Nanobody mutations at the interface with a Pseudonocardia DUF4873 protein

The starting design was a 121-residue nanobody, modelled with its CDR3 loop lying across strands and loops of the target, a DUF4873 domain-containing protein from Pseudonocardia. All structures were computed, and every effect on binding came from calculation rather than experiment. Numbering is sequential along each chain, not by an antibody convention.

Target: MTADDEGYRGPATLVVAGETIDVEVLLDARHEPFDGRLHWSGRVRACRRLGELLGTRGGPAEIRTPGHAAVGTLSEPDPWNRFRITGTGPPPFGLDGPPPPETD

Starting nanobody: QVQLVESGGGLVQAGGSLRLSCAASGYTIDDYNLGWFRQAPGKEREGVAAMVREDGTTLYADSVKGRFTISRDKGKNTVYLQMDSLKPEDTATYYCAALDDDSRYDSDIQWGQGTQVTVSS

Here is the predicted structure of the unmutated complex.
Amino acid sequence: MTADDEGYRGPATLVVAGETIDVEVLLDARHEPFDGRLHWSGRVRACRRLGELLGTRGGPAEIRTPGHAAVGTLSEPDPWNRFRITGTGPPPFGLDGPPPPETD
Amino acid sequence: QVQLVESGGGLVQAGGSLRLSCAASGYTIDDYNLGWFRQAPGKEREGVAAMVREDGTTLYADSVKGRFTISRDKGKNTVYLQMDSLKPEDTATYYCAALDDDSRYDSDIQWGQGTQVTVSS
């Protein structure tokens, strides 16, 4: 894989709708050459508490992992109750030394 | 490499029952999120029943709660959907689905070919 296929699989804490919920996440990040920013996205593994809180609605959420945090947007869960989360800017996880930006 | 094959569909009167089967080959179903989806003509495919890999929790669409039951048989590597109290609105093509618990992408869902269920009034 290229060096821009950075990912994180592990524990995270979501702060959403005034609640703090411990979850497990599957995230990746990549540079988008057109805007020069990192974009990150992925799934929150099934979490009963999160599903009860949000139903099928999305919304803004802070996501934290050890040493990192970012704000993203939760959106509709899959049938296994795994919410999608997306964001831009520095991701909520550490990256291995990324390659130089292609267009920056 | 991974294959899912559905069977058990057919024509049934309203109020009747069917049991769908989904035989898997190329992997052990215990390692996957498992589900049943359906699609009526002109509509989007929708989730009907799911079994979460992590803890075996079963989830159902509101429209089928209390009538449909997802289950599995490890020895036969097979997923089932027991469908009771069938209604005409349950008419659709039913698809078995499996998704690796470590997948970040919906495009990684493994689909069967589908089996038709038709419920007449």
């Amino acid at each position: 894989m290229t060096a821009d296929d950075e990912g994180y699989r592990g524990p995270a804490t979501l702060v959403v709708a005034g609640e703090t919920i411990d979850v497990e996440v599957l995230l990746d990040a990549r540079h988008e050459p057109f805007d020069g920013r990192l974009h990150w996205s992925g799934r929150v593994r099934a979490c009963r508490r999160l599903g009860e809180l949000l139903g099928t609605r999305g919304g803004p959420a802070e996501i934290r992992t050890p040493g990192h945090a970012a704000v993203g947007t939760l959106s509709e869960p899959d049938p296994w109750n795994r919410f999608r989360i997306t964001g831009t800017g520095p991701p909520p996880f550490g990256l291995d030394g990324p390659p130089p930006p292609e267009t920056d | 490499q991974v294959q899912l094959v559905e069977s058990g569909g057919g024509l049934v009167q309203a109020g009747g029952s069917l049991r769908l089967s989904c035989a898997a080959s190329g992997y052990t179903i215990d390692d996957y999120n498992l589900g049943w989806f359906r699609q009526a003509p002109g509509k989007e495919r929708e989730g009907v029943a799911a079994m979460v890999r992590e803890d075996g929790t079963t989830l159902y669409a509101d429209s089928v709660k209390g009538r449909f039951t997802i289950s599995r048989d490890k020895g036969k590597n097979t997923v089932y959907l027991q469908m009771d109290s069938l209604k005409p609105e349950d008419t659709a093509t039913y698809y078995c689905a499996a998704l690796d618990d470590d997948s970040r992408y919906d495009s990684d869902i493994q689909w069967g070919q589908g089996t038709q269920v038709t419920v007449s009034s």

Target Trp80 projected from a loop and lay among binder Asn33, Phe37, Ala50, Leu59, Leu99 and Ile109, with a backbone hydrogen bond to binder Leu34. Binder residues 101 to 106, in CDR3, met a charged surface that included target Arg9, Asp28, Arg43, Arg45, Asp78 and Arg82. Each design carried one mutation on the current lead, initially this starting sequence.

The first design changed binder leucine 99 to proline, and of the two, the current lead was the better predicted binder. Leu99, in CDR3, had rested against target Trp80, but the variant could not be placed reliably. Proline restricts the backbone and lacks an amide hydrogen, which may have disturbed the base of the loop.

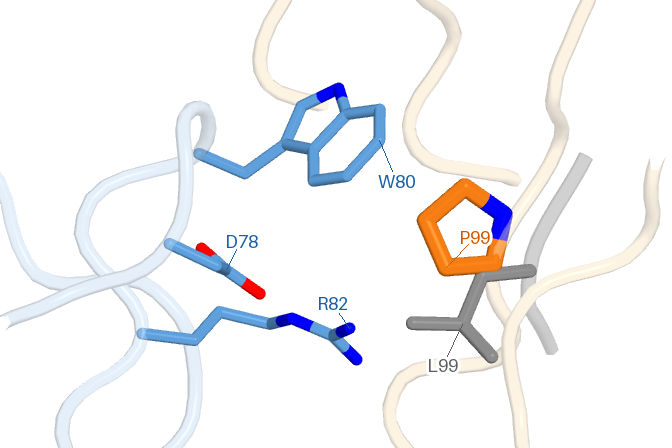
Leucine 99 to proline near target Asp78, Trp80 and Arg82, with the old side chain gray, the new one orange and target residues blue. In every panel, a dashed line is a polar contact in that particular model; a bond that most other predictions lack is treated as absent in the text.

With leucine 99 changed to threonine, predicted binding held steady. The smaller residue still touched target Trp80, apparently well enough. Elsewhere, binder Asp101 lost its salt bridge to target Arg45, and a backbone hydrogen bond to target Arg82 passed from binder Ser103 to Asp100.

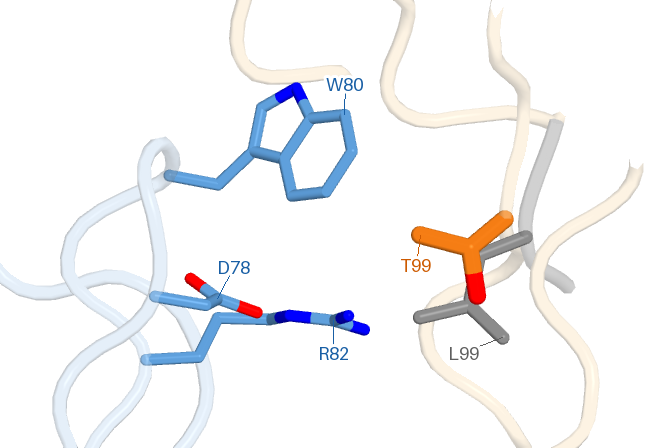
Leucine 99 to threonine, with target Asp78, Trp80 and Arg82.

Under the mutation of alanine 50 to leucine, in CDR2, computed affinity stayed about level. Leucine kept the contact with target Trp80 and reached Pro79, suggesting room for more hydrocarbon. Binder Tyr105, however, lost its hydrogen bond to target Asp28, which may have offset any gain.

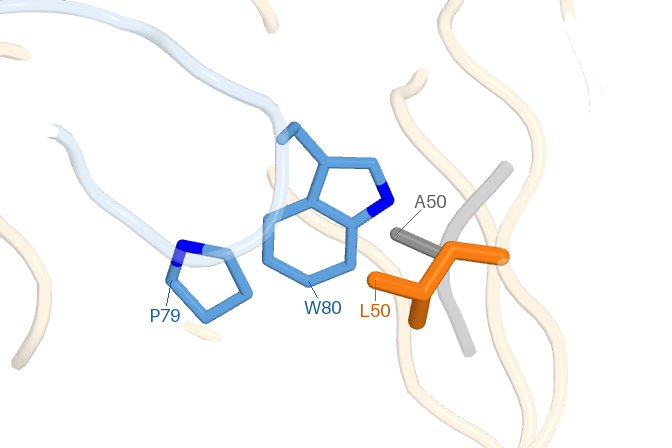
Alanine 50 to leucine beside target Pro79 and Trp80.

Changing arginine 104 to tyrosine seemed binding-neutral in the model. The CDR3 arginine had stretched along target Leu26, Leu27 and Asp28, hydrogen bonding to the Leu27 backbone. Tyrosine instead lay against target Asp28 and Gly42 and hydrogen bonded to Asp28 and the Ser41 backbone, apparently an even exchange.

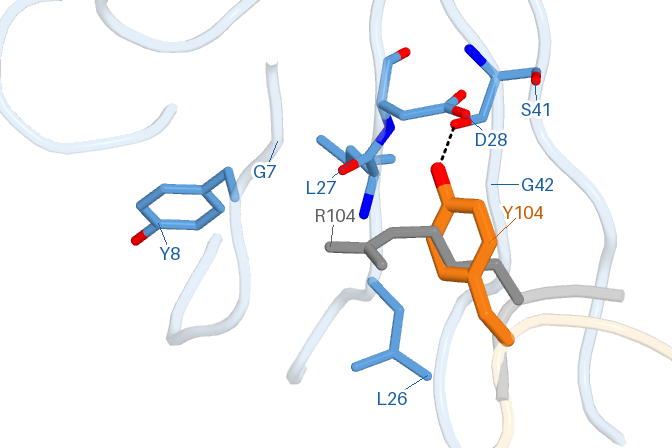
Arginine 104 to tyrosine, with target Leu26, Leu27, Asp28, Ser41 and Gly42.

Between the current lead and a design changing arginine 104 to alanine, the prediction favored the variant. Alanine gave up the arginine's contacts and settled against target Gly42 and Arg43, while binder Asp102 traded its salt bridge to target Arg9 for a backbone hydrogen bond. A small side chain may have let the loop sit closer than arginine or tyrosine allowed. This design became the current lead.

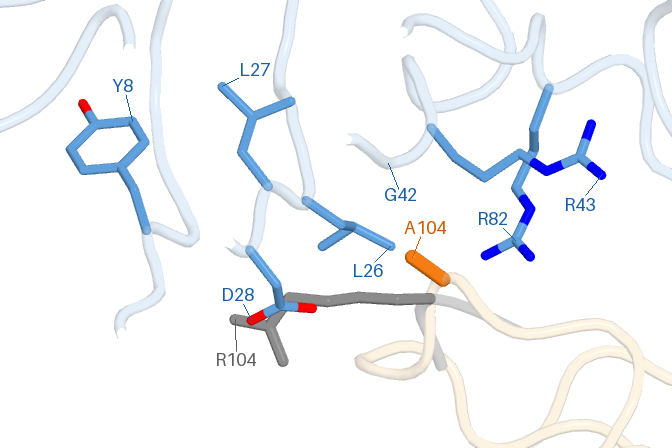
Arginine 104 to alanine, with target Leu26, Asp28, Gly42 and Arg43.

When serine 103 was changed to glutamine, modelled binding was essentially unchanged. Both residues made a backbone hydrogen bond with target Arg82, so a flexible polar side chain seemed compatible with this part of CDR3. Binder Ala104 added a backbone hydrogen bond to target Arg43, without evident benefit.

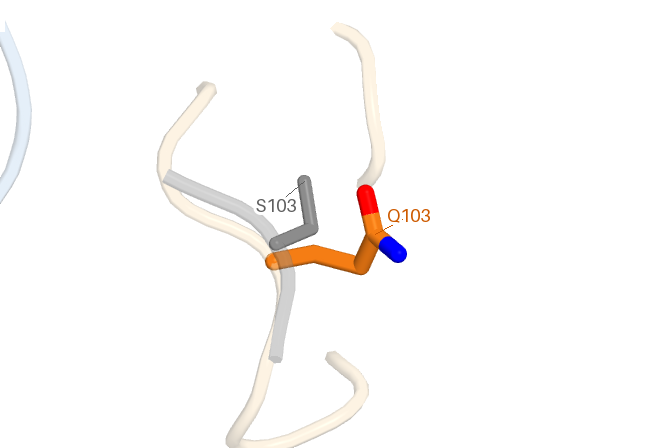
Serine 103 to glutamine, with no target residue near enough to be drawn.

On mutation of serine 103 to tryptophan, predicted affinity fell sharply. The indole lay against target Arg9 and Arg45, and the hydrogen bond to Arg82 disappeared. Binder Asp101 and Asp102 lost their backbone hydrogen bonds, and Ala104 left target Gly42. The bulky ring probably dislodged this stretch of the loop.

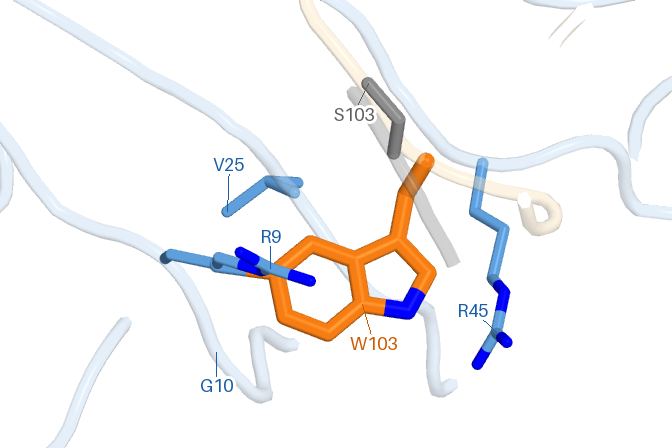
Serine 103 to tryptophan near target Arg9 and Arg45, with the old binder laid onto the new pose.

Converting glutamate 54 to glycine appeared to leave computed binding where it was. This CDR2 glutamate had only grazed target Arg45 and Ala46, so there was probably little to lose. Glycine made no lasting contact, while binder Asp101 gained a salt bridge to target Arg82.

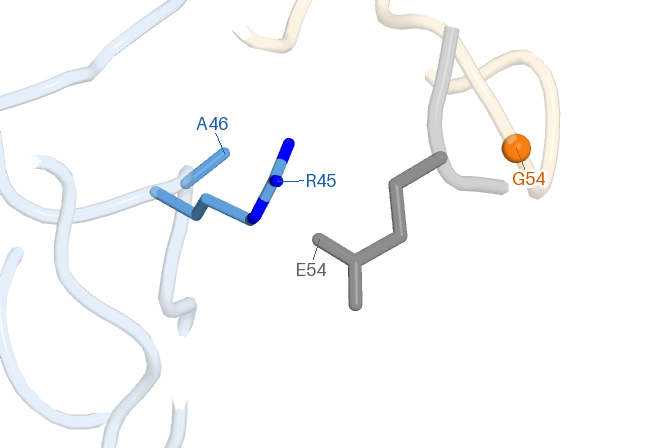
Glutamate 54 to glycine, with target Arg45 and Ala46.

The next design changed leucine 99 to phenylalanine, and the current lead was by far the better predicted binder. No dependable pose emerged to replace the one in which leucine met target Trp80. Given that threonine was tolerated, the space beside Trp80 may have been too tight for an aromatic ring.

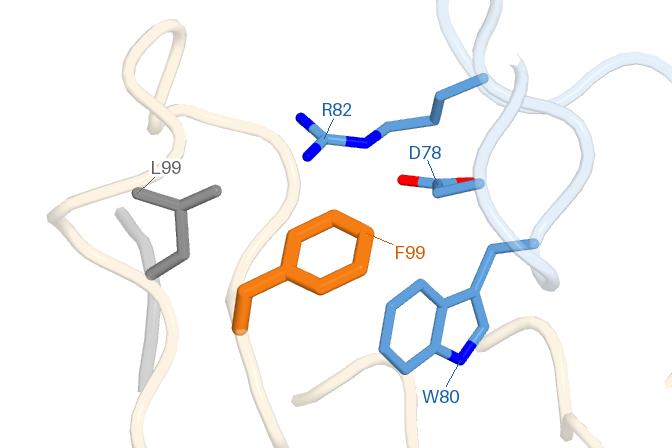
Leucine 99 to phenylalanine, with target Asp78, Trp80 and Arg82.

With aspartate 102 changed to arginine, predicted binding held roughly constant. The CDR3 aspartate had formed a salt bridge with target Arg45 and a backbone hydrogen bond with Arg9. Arginine lost both and brought positive charge near Arg45, and binder Ala104 left target Gly42. The contacts did not explain why this cost so little.

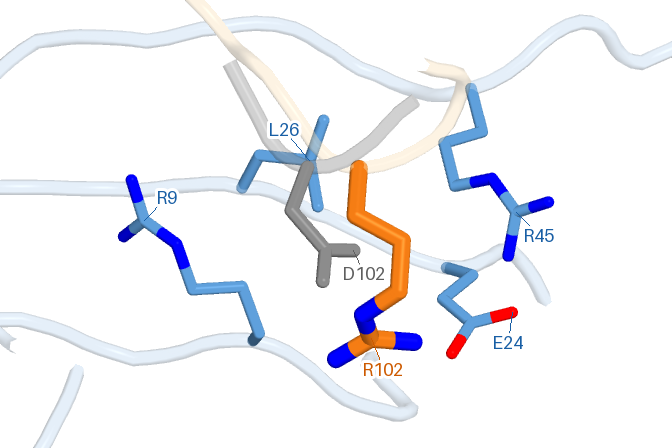
Aspartate 102 to arginine, with target Arg9, Glu24, Leu26 and Arg45.

Under the mutation of leucine 99 to glycine, computed affinity went down. Glycine scarcely reached target Trp80, and binder Phe37 and Ala50 also lost hold of that ring. A new salt bridge from binder Asp101 to target Arg82 did not compensate. A side chain at 99 seemed necessary to keep the tryptophan seated.

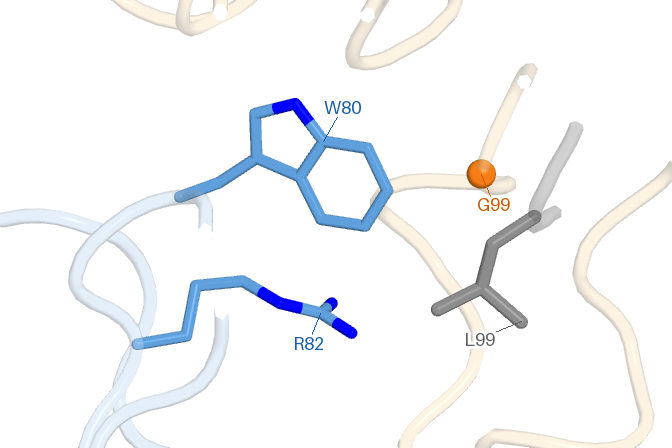
Leucine 99 to glycine, with target Trp80 and Arg82.

Changing alanine 50 to glutamate seemed to hurt modelled binding badly. Alanine had lain against target Trp80, whereas the variant yielded no trustworthy pose. Since leucine had fitted, charge was a likelier cause than size, as a carboxylate is costly to bury among nonpolar groups.

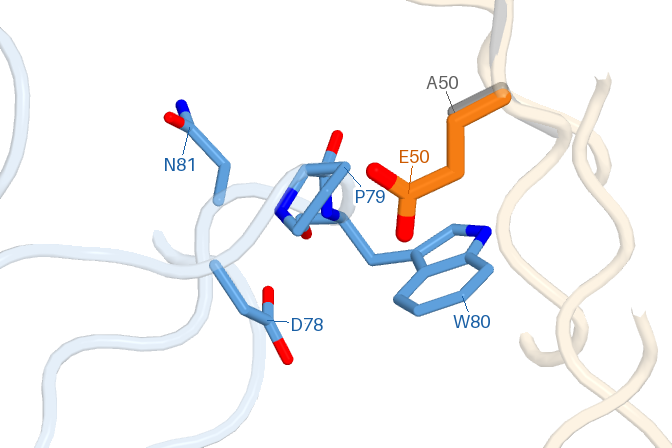
Alanine 50 to glutamate near target Asp78, Pro79, Trp80 and Asn81, with the variant laid onto the earlier pose.

Against a design changing tyrosine 105 to isoleucine, the current lead was predicted to bind better. The CDR3 tyrosine had hydrogen bonded to target Asp28, but isoleucine, shorter and without a hydroxyl, found no stable contact. A donor able to reach that carboxylate appeared useful.

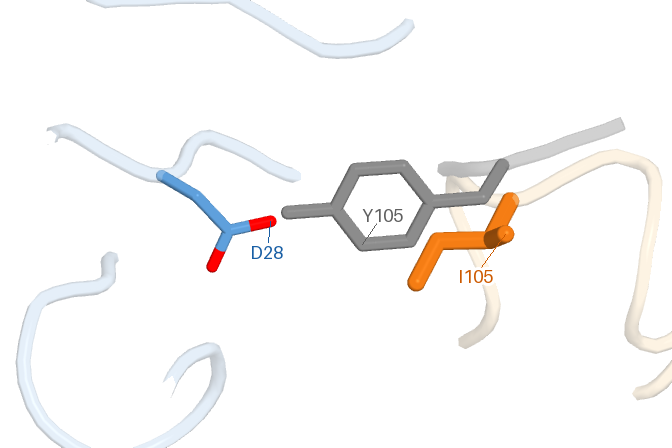
Tyrosine 105 to isoleucine, with target Asp28.

When glutamate 54 was changed to aspartate, computed binding remained much the same. The shorter acid brushed target Arg45 and no longer reached Ala46. As with glycine, the result suggested that this peripheral position contributed little in the current lead.

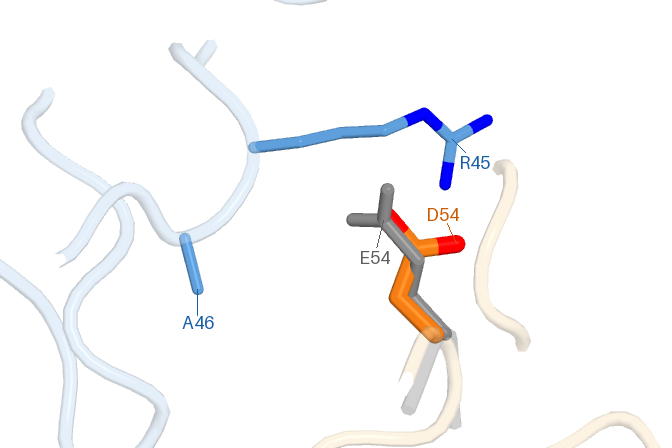
Glutamate 54 to aspartate, with target Arg45 and Ala46.

On mutation of aspartate 106 to leucine, predicted affinity went up. The CDR3 aspartate had formed a salt bridge with target Arg43 but also sat close to the like charge of target Asp78. Leucine packed against Asp78 instead. Relief of the repulsion, with the added packing, plausibly outweighed the lost salt bridge. This design became the current lead, retaining Ala104.

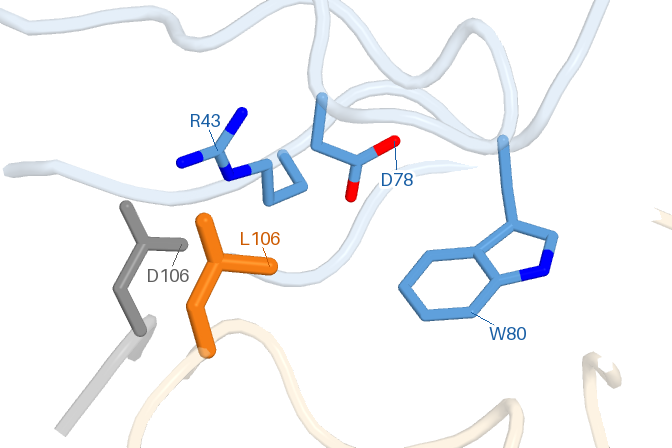
Aspartate 106 to leucine, with target Arg43, Asp78 and Trp80.

Converting leucine 59 to valine looked neutral for predicted binding. In the current lead this CDR2 leucine rested on target Trp80 and Asn81, whereas valine only skimmed Pro79 and Asn81. This edge of the site around the tryptophan apparently tolerated looser packing.

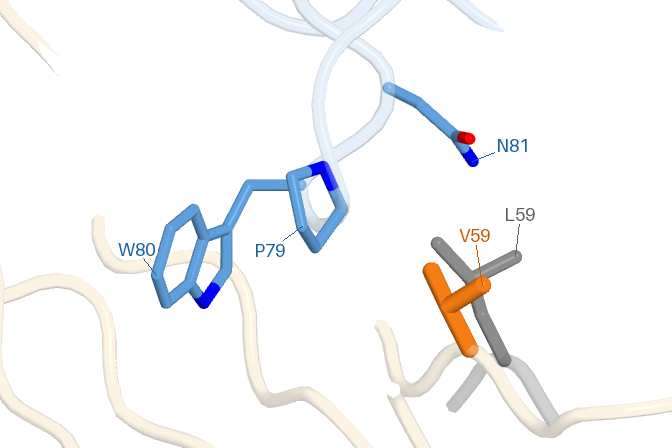
Leucine 59 to valine, with target Pro79, Trp80 and Asn81.

A further design changed serine 103 to isoleucine, and the prediction strongly favored the current lead. Serine had made the backbone hydrogen bond with target Arg82, and the variant could not be positioned with confidence. Taken with glutamine and tryptophan, this suggested that the loop accepted polar, unhindered residues here but not rigid hydrophobic bulk.

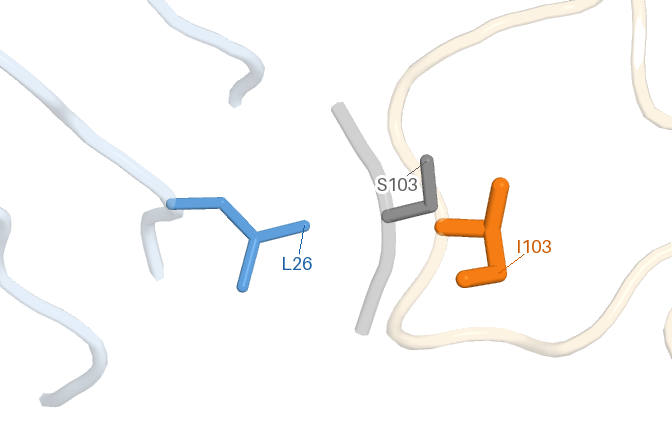
Serine 103 to isoleucine, with target Leu26.

With asparagine 33 changed to aspartate, in CDR1, modelled binding deteriorated markedly. Aspartate kept the contact with target Trp80 and added a salt bridge to Arg82, but the pose shifted. Binder Phe37 left Trp80, Leu59 left target Asn81, and Asp101 moved its backbone hydrogen bond from target Arg45 to Arg43. Further salt bridges, from binder Glu54 to Arg45 and Asp101 to Arg43, did not make up the loss. The new charge may have pulled the nanobody out of register.

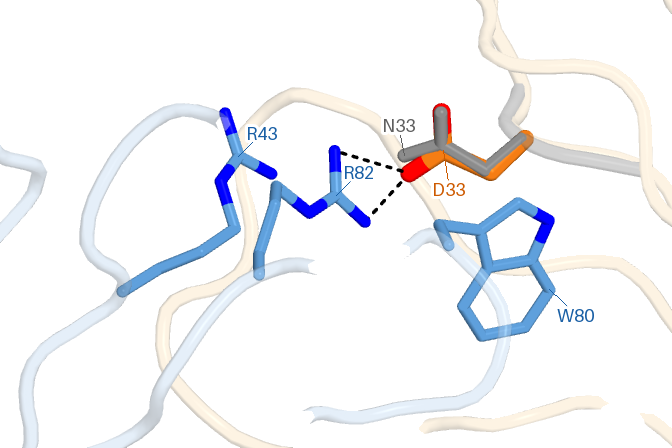
Asparagine 33 to aspartate near target Arg43, Trp80 and Arg82, with the old binder laid onto the new pose.

Under the mutation of aspartate 101 to tryptophan, in CDR3, computed affinity rose. Tryptophan preserved the backbone hydrogen bond with target Arg45 and replaced the salt bridge with packing against that residue, while binder Glu54 formed its own salt bridge to Arg45. An indole can stack favorably on arginine, so Arg45 probably gained an aromatic partner while remaining paired with acids. The mutation was kept.

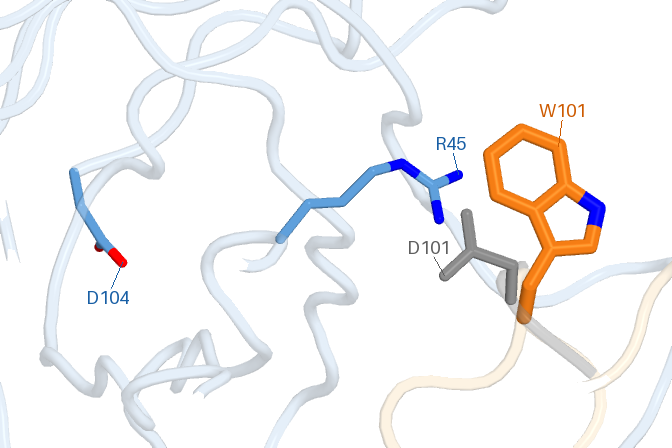
Aspartate 101 to tryptophan, with target Arg45 and target Asp104.

This design was the best overall, combining arginine 104 to alanine, aspartate 106 to leucine and aspartate 101 to tryptophan. It had a confidently modelled interface and was predicted to bind far better than the starting nanobody.

Final nanobody: QVQLVESGGGLVQAGGSLRLSCAASGYTIDDYNLGWFRQAPGKEREGVAAMVREDGTTLYADSVKGRFTISRDKGKNTVYLQMDSLKPEDTATYYCAALDWDSAYLSDIQWGQGTQVTVSS

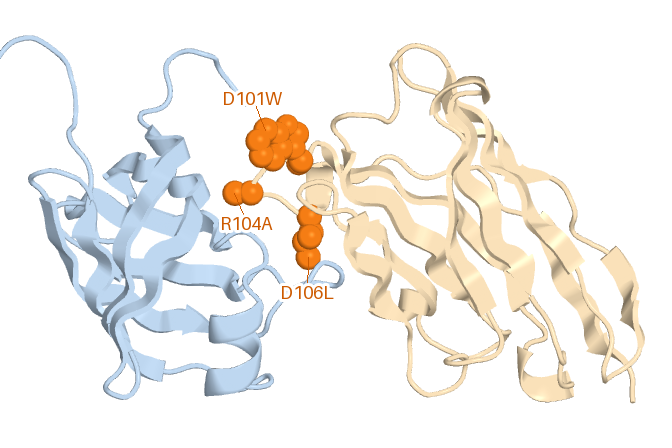
The final complex, with the target pale blue, the binder pale orange and the side chains that differ from the start as orange spheres.

Overall, the predictions favored a snug, uncharged enclosure for target Trp80, built from binder positions 33, 37, 50, 59, 99 and 109, with the backbone hydrogen bond at 34. Position 99 suited leucine or threonine, but not glycine, proline or phenylalanine. Position 50 accepted alanine or leucine, and 59 leucine or valine. Acids at 33 or 50 were strongly disfavored.

Along CDR3, the predictions favored tryptophan at 101 against target Arg45, alanine at 104 against target Gly42 and Arg43, tyrosine at 105 for target Asp28, and leucine rather than an acid at 106 beside target Asp78. Position 103 suited serine or glutamine, which kept the backbone hydrogen bond with target Arg82, and hydrophobic bulk there was best avoided. Positions 54 and 102 were permissive, although they were varied only before Trp101 was introduced. Despite the target's many arginines, the predictions generally favored close packing and intact backbone hydrogen bonds over additional salt bridges.